The starting design was a 124-residue nanobody that sat with its CDR2 loop against the β-strands of the target, a thioesterase superfamily protein from Candidatus Jorgensenbacteria, while CDR3 reached the neighbouring loops. All structures and binding outcomes here were computer predictions, not measurements.

Target sequence: MKVVVDGSDIDEYCHKNYKAYPRLFEPAQDAFMNERGIGFAAIEQLFGLRSPVKLMEVAYHQELREGDEVEITTEVSVGNTSITYYQAATKDGVVAAEMKLVVVLTTSEGPARIPDEIRAKLK

Starting nanobody: QVQLVESGGGLVQAGGSLKVSCAASGRTFSNYAFAWFRQAPGKEREFVSGITRLGAAFYADSVKGRFTISRDNTKNTVSLQMDSLKPEDTAVYYCAAIYPGEGRIDYPGDMAYWGQGTQVTVSS

Numbering runs sequentially along each chain, without an antibody scheme. In CDR2, Leu54 lay against target Glu57, Val58, Ala59, Glu98 and Met99. Target Glu98 also made hydrogen bonds with binder Thr52 and the backbone of Arg53 and Leu54. Binder Ala56 rested on target Tyr86, and binder Phe58 on target Ala88 and Val95, sharing that valine with Thr52. In CDR3, Pro100 met target His61 and Arg104 met target Gly93. Each mutant was made from, and compared with, the best design so far, which I call the template.

For the mutant with Arg53 to Lys and Phe58 to Tyr, predicted binding was about unchanged, and the template stayed. Position 53 bonded to target Glu98 through its backbone, which lysine did too. Tyr58 traded the packing on target Ala88 and Val95 for a hydrogen bond to target Thr73. The backbone of binder Ala57 gained a bond to target Glu75, while Thr52 left the valine, so gains and losses may have cancelled.

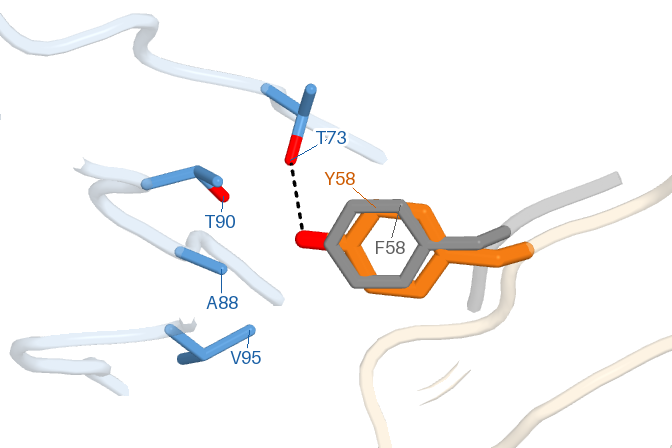
Phe58 to Tyr, with the old side chain gray, the new one orange, and target Thr73, Ala88, Thr90 and Val95 blue. Dashes in these pictures mark polar contacts in a single prediction; a bond that most other predictions lack is treated as absent in the text.

For Phe58 to Val with Gly103 to Tyr, the model expected binding to fall sharply, and it found no reliable pose. Valine may have been too short to replace the ring on target Ala88 and Val95, or tyrosine too bulky where glycine had grazed target Val94.

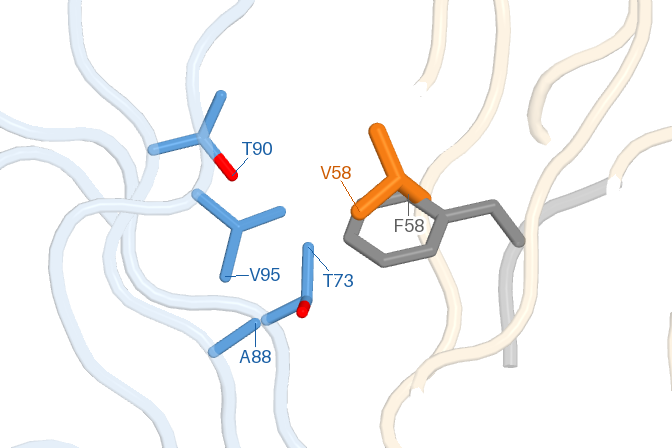
Phe58 to Val, beside target Thr73, Ala88, Thr90 and Val95.

Were the binder to take on Leu54 to Met and Gly55 to Asp, the predicted result would be a large loss of binding. The complex could not be placed with confidence. Methionine altered the most extensively packed side chain, and aspartate put a negative charge near target Glu98, which plausibly repelled it.

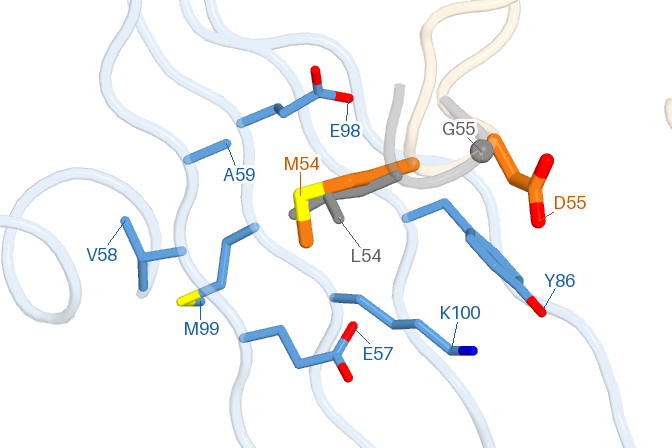
Leu54 to Met and Gly55 to Asp, with target residues including Glu57, Tyr86 and Glu98.

The binder with Phe58 to Gly, Tyr59 to Leu, Pro100 to Ala and Gly103 to Glu was predicted to fall far short of the template. With no dependable structure, I could only reason from the old contacts. The ring on target Ala88 and Val95 and the proline on target His61 were both removed, whereas the other two positions had made only glancing contact.

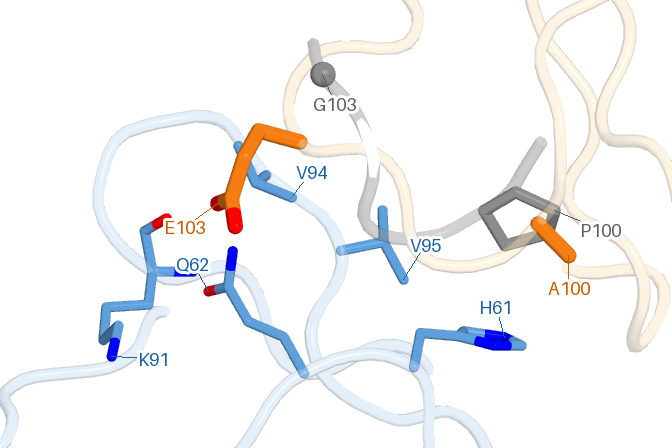
Gly103 to Glu and Pro100 to Ala, laid onto the template's pose near target His61, Gln62 and Val94.

As for Gly55 to Tyr with Gly101 to Glu, this mutant was modelled as binding far more loosely, with no settled position. Gly55 had skimmed target Tyr86 and Glu98, and Gly101 target His61, Gln62, Val94 and Val95. Glycine allows close approach and unusual backbone angles, and either site may have needed that.

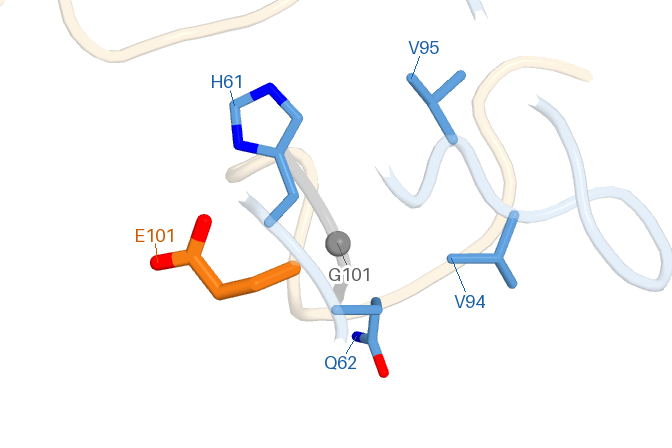
Gly101 to Glu, among target His61, Gln62, Val94 and Val95.

For the mutant with Gly101 to Pro and Arg104 to Asn, computed binding deteriorated severely, and the docking was uncertain. A second proline straight after Pro100 could have distorted CDR3, and asparagine may not have reproduced the arginine's packing on target Gly93.

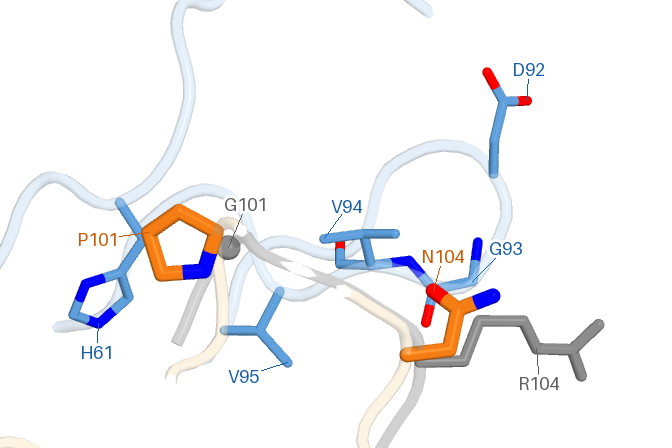
Arg104 to Asn and Gly101 to Pro, laid onto the template's pose near target His61, Asp92 and Gly93.

For Arg53 to Lys, Ala56 to Leu, Phe58 to Tyr and Tyr107 to Arg together, the model expected binding to rise, and all four entered the template. Where alanine had reached only target Tyr86, Leu56 spread across target Thr73, Glu75, Tyr86, Gln87 and Ala88. Lys53 kept its backbone bond, Tyr58 only brushed the surface, Thr52 again left target Val95, and position 107 had no lasting contact before or after. Since the substitutions at 53 and 58 had been neutral as a pair, the likeliest cause was leucine covering more of the strands, though it was never tested alone.

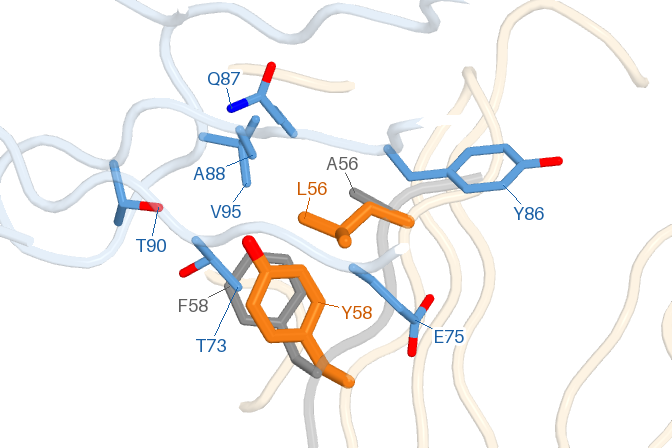
Ala56 to Leu and Phe58 to Tyr, with target residues including Thr73, Glu75, Tyr86 and Ala88.

Were this template to take on Leu54 to Ile, Gly55 to Leu, Leu56 to Ala and Tyr58 to Asn, a heavy loss of binding would be expected. No convincing pose emerged. The mutant gave up the broad Leu56 contact, changed the branching at 54 and added bulk at 55, so much of the CDR2 surface was altered at once.

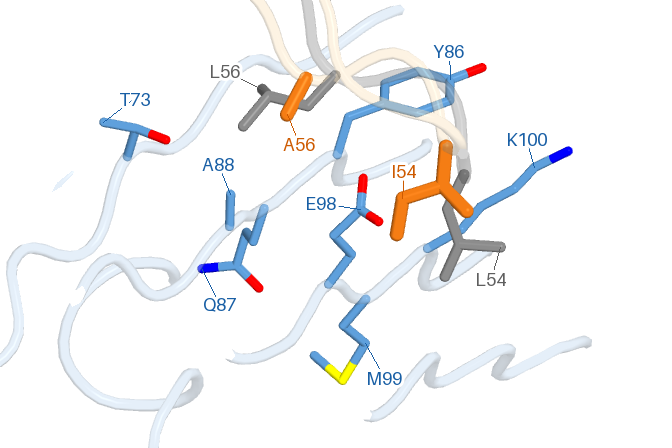
Leu54 to Ile and Leu56 to Ala, with target residues including Tyr86, Ala88, Glu98 and Met99.

The binder with Ala33 to Met and Tyr99 to Arg was predicted to outbind the template, and replaced it. In CDR1, Ala33 had made no steady contact, but the longer, flexible methionine reached target Val95, a good hydrophobic match. Neither tyrosine nor arginine at binder position 99 held on to the target, although an indirect contribution could not be excluded.

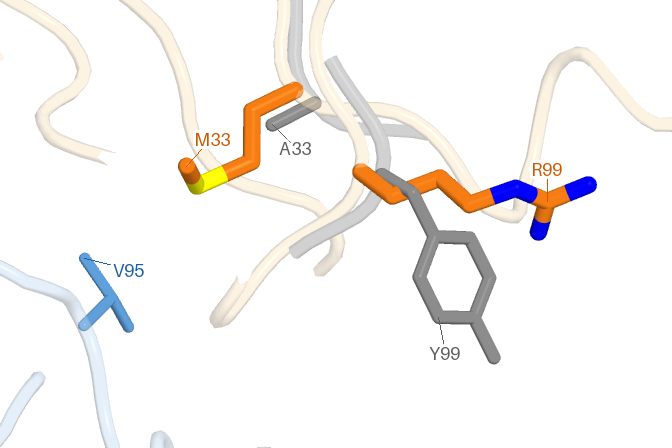
Ala33 to Met and Tyr99 to Arg, with target Val95.

With Leu56 to Ile and Pro100 to Ala, the nanobody was expected to bind much more loosely and could not be docked reliably. Isoleucine branches closer to the backbone than leucine and may have fitted the patch around target Tyr86 poorly. Alanine meanwhile removed the rigid ring beside target His61.

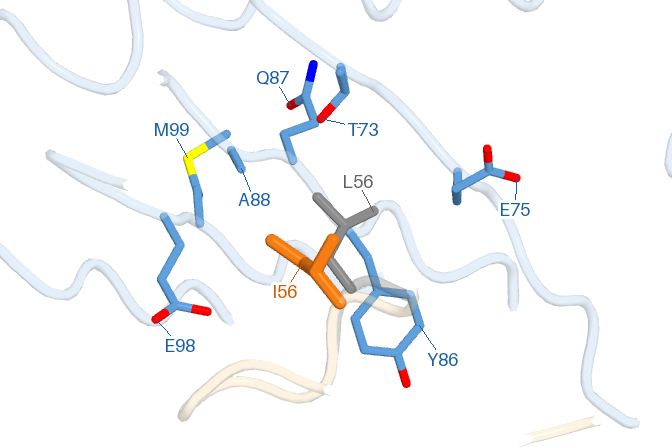
Leu56 to Ile, with target residues including Thr73, Glu75, Tyr86 and Ala88.

For the mutant with Pro100 to Ala and Gly103 to Arg, predicted binding deteriorated. Ala100 still lay against target His61, and Arg103, like the glycine, only grazed target Val94. However, a hydrogen bond that the template now made from the Gly101 backbone to target Gln62 was lost, suggesting a shift in the loop. Ala100 also featured in the previous, larger loss, so the milder result here cast suspicion on Ile56.

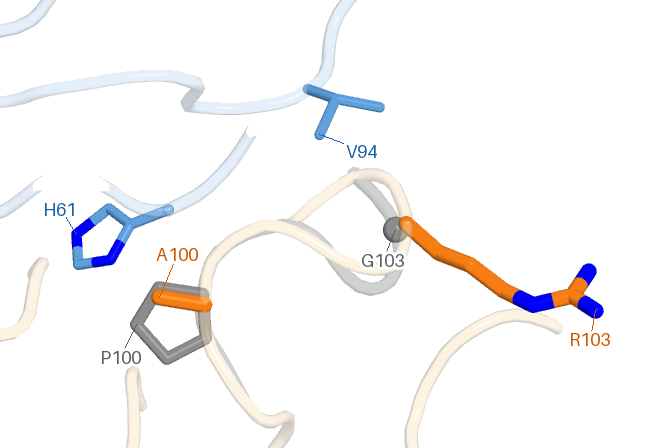
Pro100 to Ala and Gly103 to Arg, beside target His61 and Val94.

For Thr52 to Ile, Leu54 to Phe, Gly55 to Asp and Leu56 to Arg, the model expected binding to fall steeply and offered no trustworthy complex. Isoleucine lacks the hydroxyl with which Thr52 presumably bonded to target Glu98, aspartate again brought like charges together, and both well-packed leucines were gone. Any of these could have contributed.

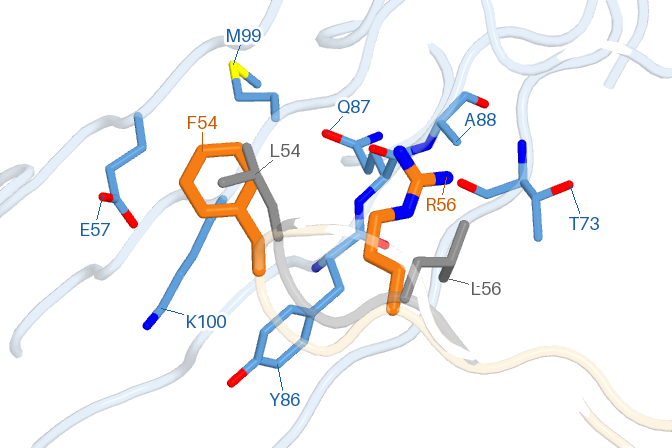
Leu56 to Arg and Leu54 to Phe, laid onto the template's pose near target Glu57, Thr73, Tyr86 and Met99.

Were the binder to take on Leu54 to Tyr and Gly103 to Ser, the computed result would be a large loss of binding. The contacts did not explain it. Tyr54 kept all the leucine's partners, which by now included target Lys100, and Ser103 lightly touched target Gly93 and Val94. Binder Arg104 and Ile105 even gained hydrogen bonds to the backbone of target Asp92 and Gly93, respectively.

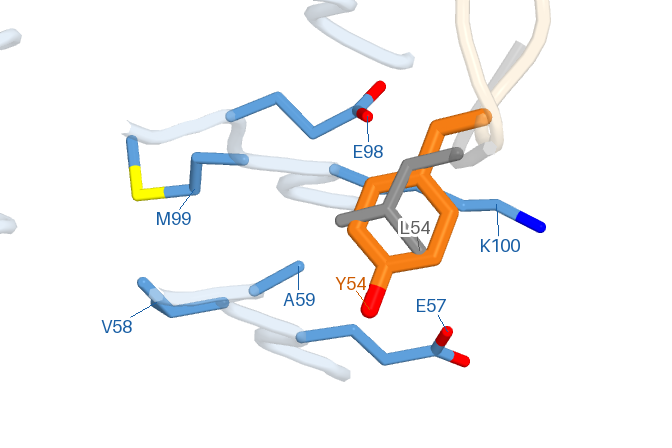
Leu54 to Tyr, against target Glu57, Val58, Ala59, Glu98, Met99 and Lys100.

The binder with Thr52 to Glu, Leu54 to Gln, Gly55 to Val and Gly101 to Ala badly underperformed the template in the prediction, and its placement was unresolved. Glutamate at 52 would have faced target Glu98 with a like charge instead of a hydrogen bond. Glutamine made a hydrophobic anchor polar, and both glycines acquired side chains close to the target.

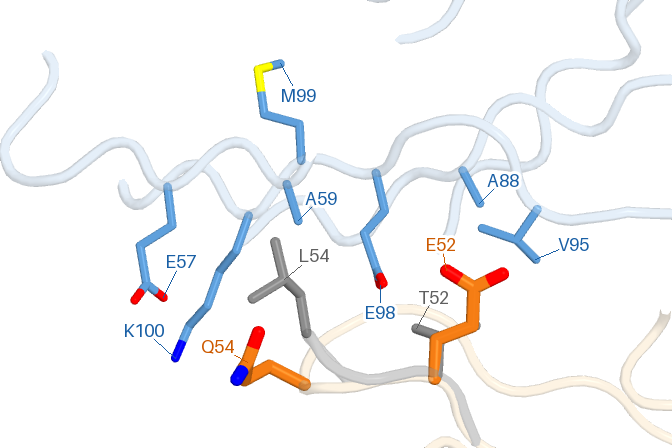
Leu54 to Gln and Thr52 to Glu, laid onto the template's pose near target Glu57, Val95 and Glu98.

As for Lys53 to Arg, Tyr58 to Ile, Gly101 to Arg and Arg104 to Trp, modelled binding was far looser, without a credible pose. Arginine had already served at 53, so the other substitutions were likelier causes. In the template, Tyr58 had leaned on target Thr73, Gly101 had bonded to target Gln62, and Arg104 had covered target Gly93.

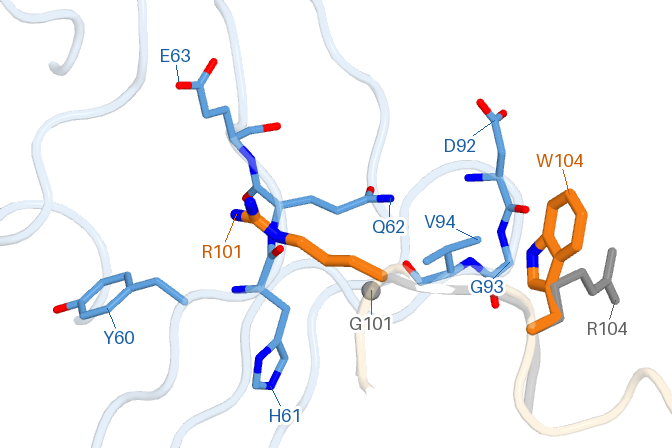
Gly101 to Arg and Arg104 to Trp, laid onto the template's pose near target His61, Gln62, Asp92 and Gly93.

For the mutant with Glu102 to Arg and Met111 to Trp, predicted binding improved, and both substitutions were carried forward. Position 102 still only brushed target Val94, and 111 still had no stable contact. The new contacts came from binder Ile105, which formed a backbone-to-backbone hydrogen bond with target Gly93 and settled on target Val95. The pair may have repositioned CDR3, and a positive charge may have suited this rather acidic site, but their effects were not separated.

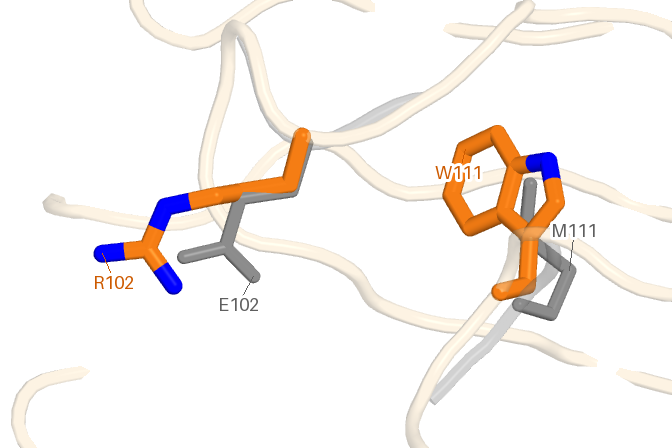
Glu102 to Arg and Met111 to Trp, with no target residue near enough to draw.

For Leu56 to Ile with Gly101 to Phe, the model expected binding to drop a long way, and no clear binding mode appeared. Isoleucine may again have failed to match the leucine's reach across the strands. A phenyl ring was probably also hard to accommodate where Gly101 now just skimmed target His61, Gln62, Val94 and Val95.

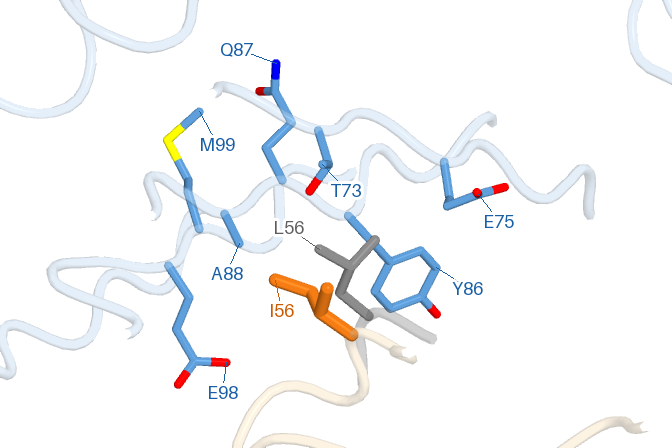
Leu56 to Ile, amid target residues including Thr73, Tyr86, Gln87 and Ala88.

Were the binder to take on Leu56 to Phe and Arg104 to Ser, a large loss of binding would be predicted. Yet Phe56 kept the leucine's contacts and added target Thr74, and Ser104 retained the arginine's hydrogen bond to target Asp92 and its packing on target Gly93. Binder Tyr58 moved from target Thr73 to Val95, binder Thr52 regained that valine, and binder Lys53 met target His61. The larger ring may have nudged CDR2, but the contacts did not account for so large a drop.

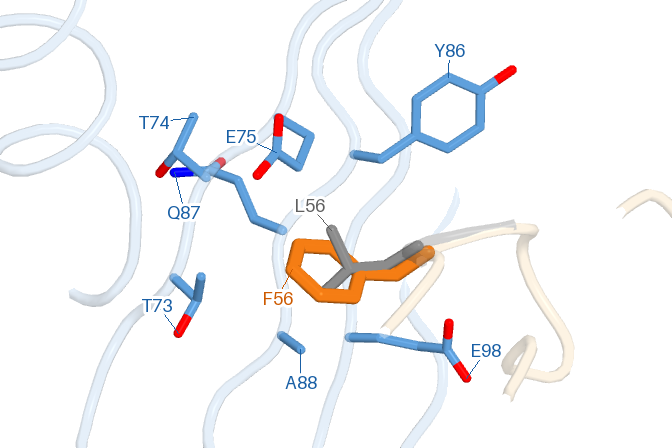
Leu56 to Phe, with target residues including Thr73, Thr74, Glu75 and Tyr86.

The best design overall therefore carried Ala33 to Met, Arg53 to Lys, Ala56 to Leu, Phe58 to Tyr, Tyr99 to Arg, Glu102 to Arg, Tyr107 to Arg and Met111 to Trp. It was predicted to bind far better than the starting nanobody, with a confidently modelled interface.

Final nanobody: QVQLVESGGGLVQAGGSLKVSCAASGRTFSNYMFAWFRQAPGKEREFVSGITKLGLAYYADSVKGRFTISRDNTKNTVSLQMDSLKPEDTAVYYCAAIRPGRGRIDRPGDWAYWGQGTQVTVSS

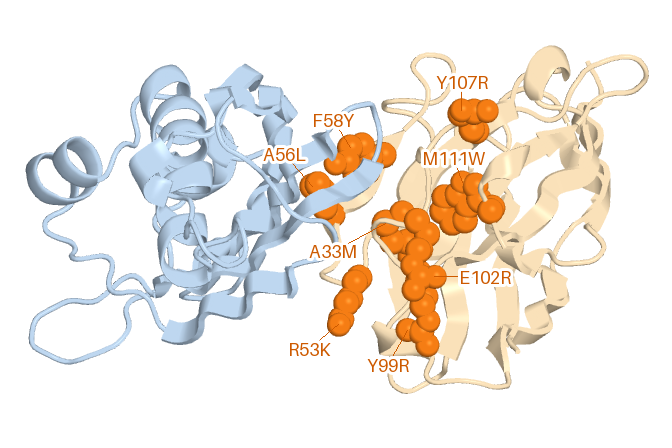
The final complex, with the target pale blue, the binder pale orange, and side chains that differ from the start as orange spheres.

The predictions favored a binder anchored on the target's strands by two CDR2 leucines, Leu54 across the target's Glu57–Ala59 and Glu98–Lys100 stretches, and Leu56 on the patch around target Tyr86. They favored keeping Thr52 and the nearby backbone hydrogen-bonded to target Glu98, and accepted arginine or lysine at 53 and phenylalanine or tyrosine at 58. Beyond CDR2, they favored hydrophobic cover for target Val95 from Met33 and Ile105, with Pro100 on target His61 and with Arg104 and Ile105 bonded to the backbone of target Asp92 and Gly93. Every improvement also added an arginine with little or no direct contact, which hinted at a benefit from positive charge without establishing one.

The changes to avoid were replacing either leucine, even with an isomer or an aromatic ring that preserved the contacts, and adding side chains at binder Gly55, Gly101 or Gly103. Every such mutant was predicted to bind more weakly, although each carried other substitutions too, so the cost of any single change remained an inference.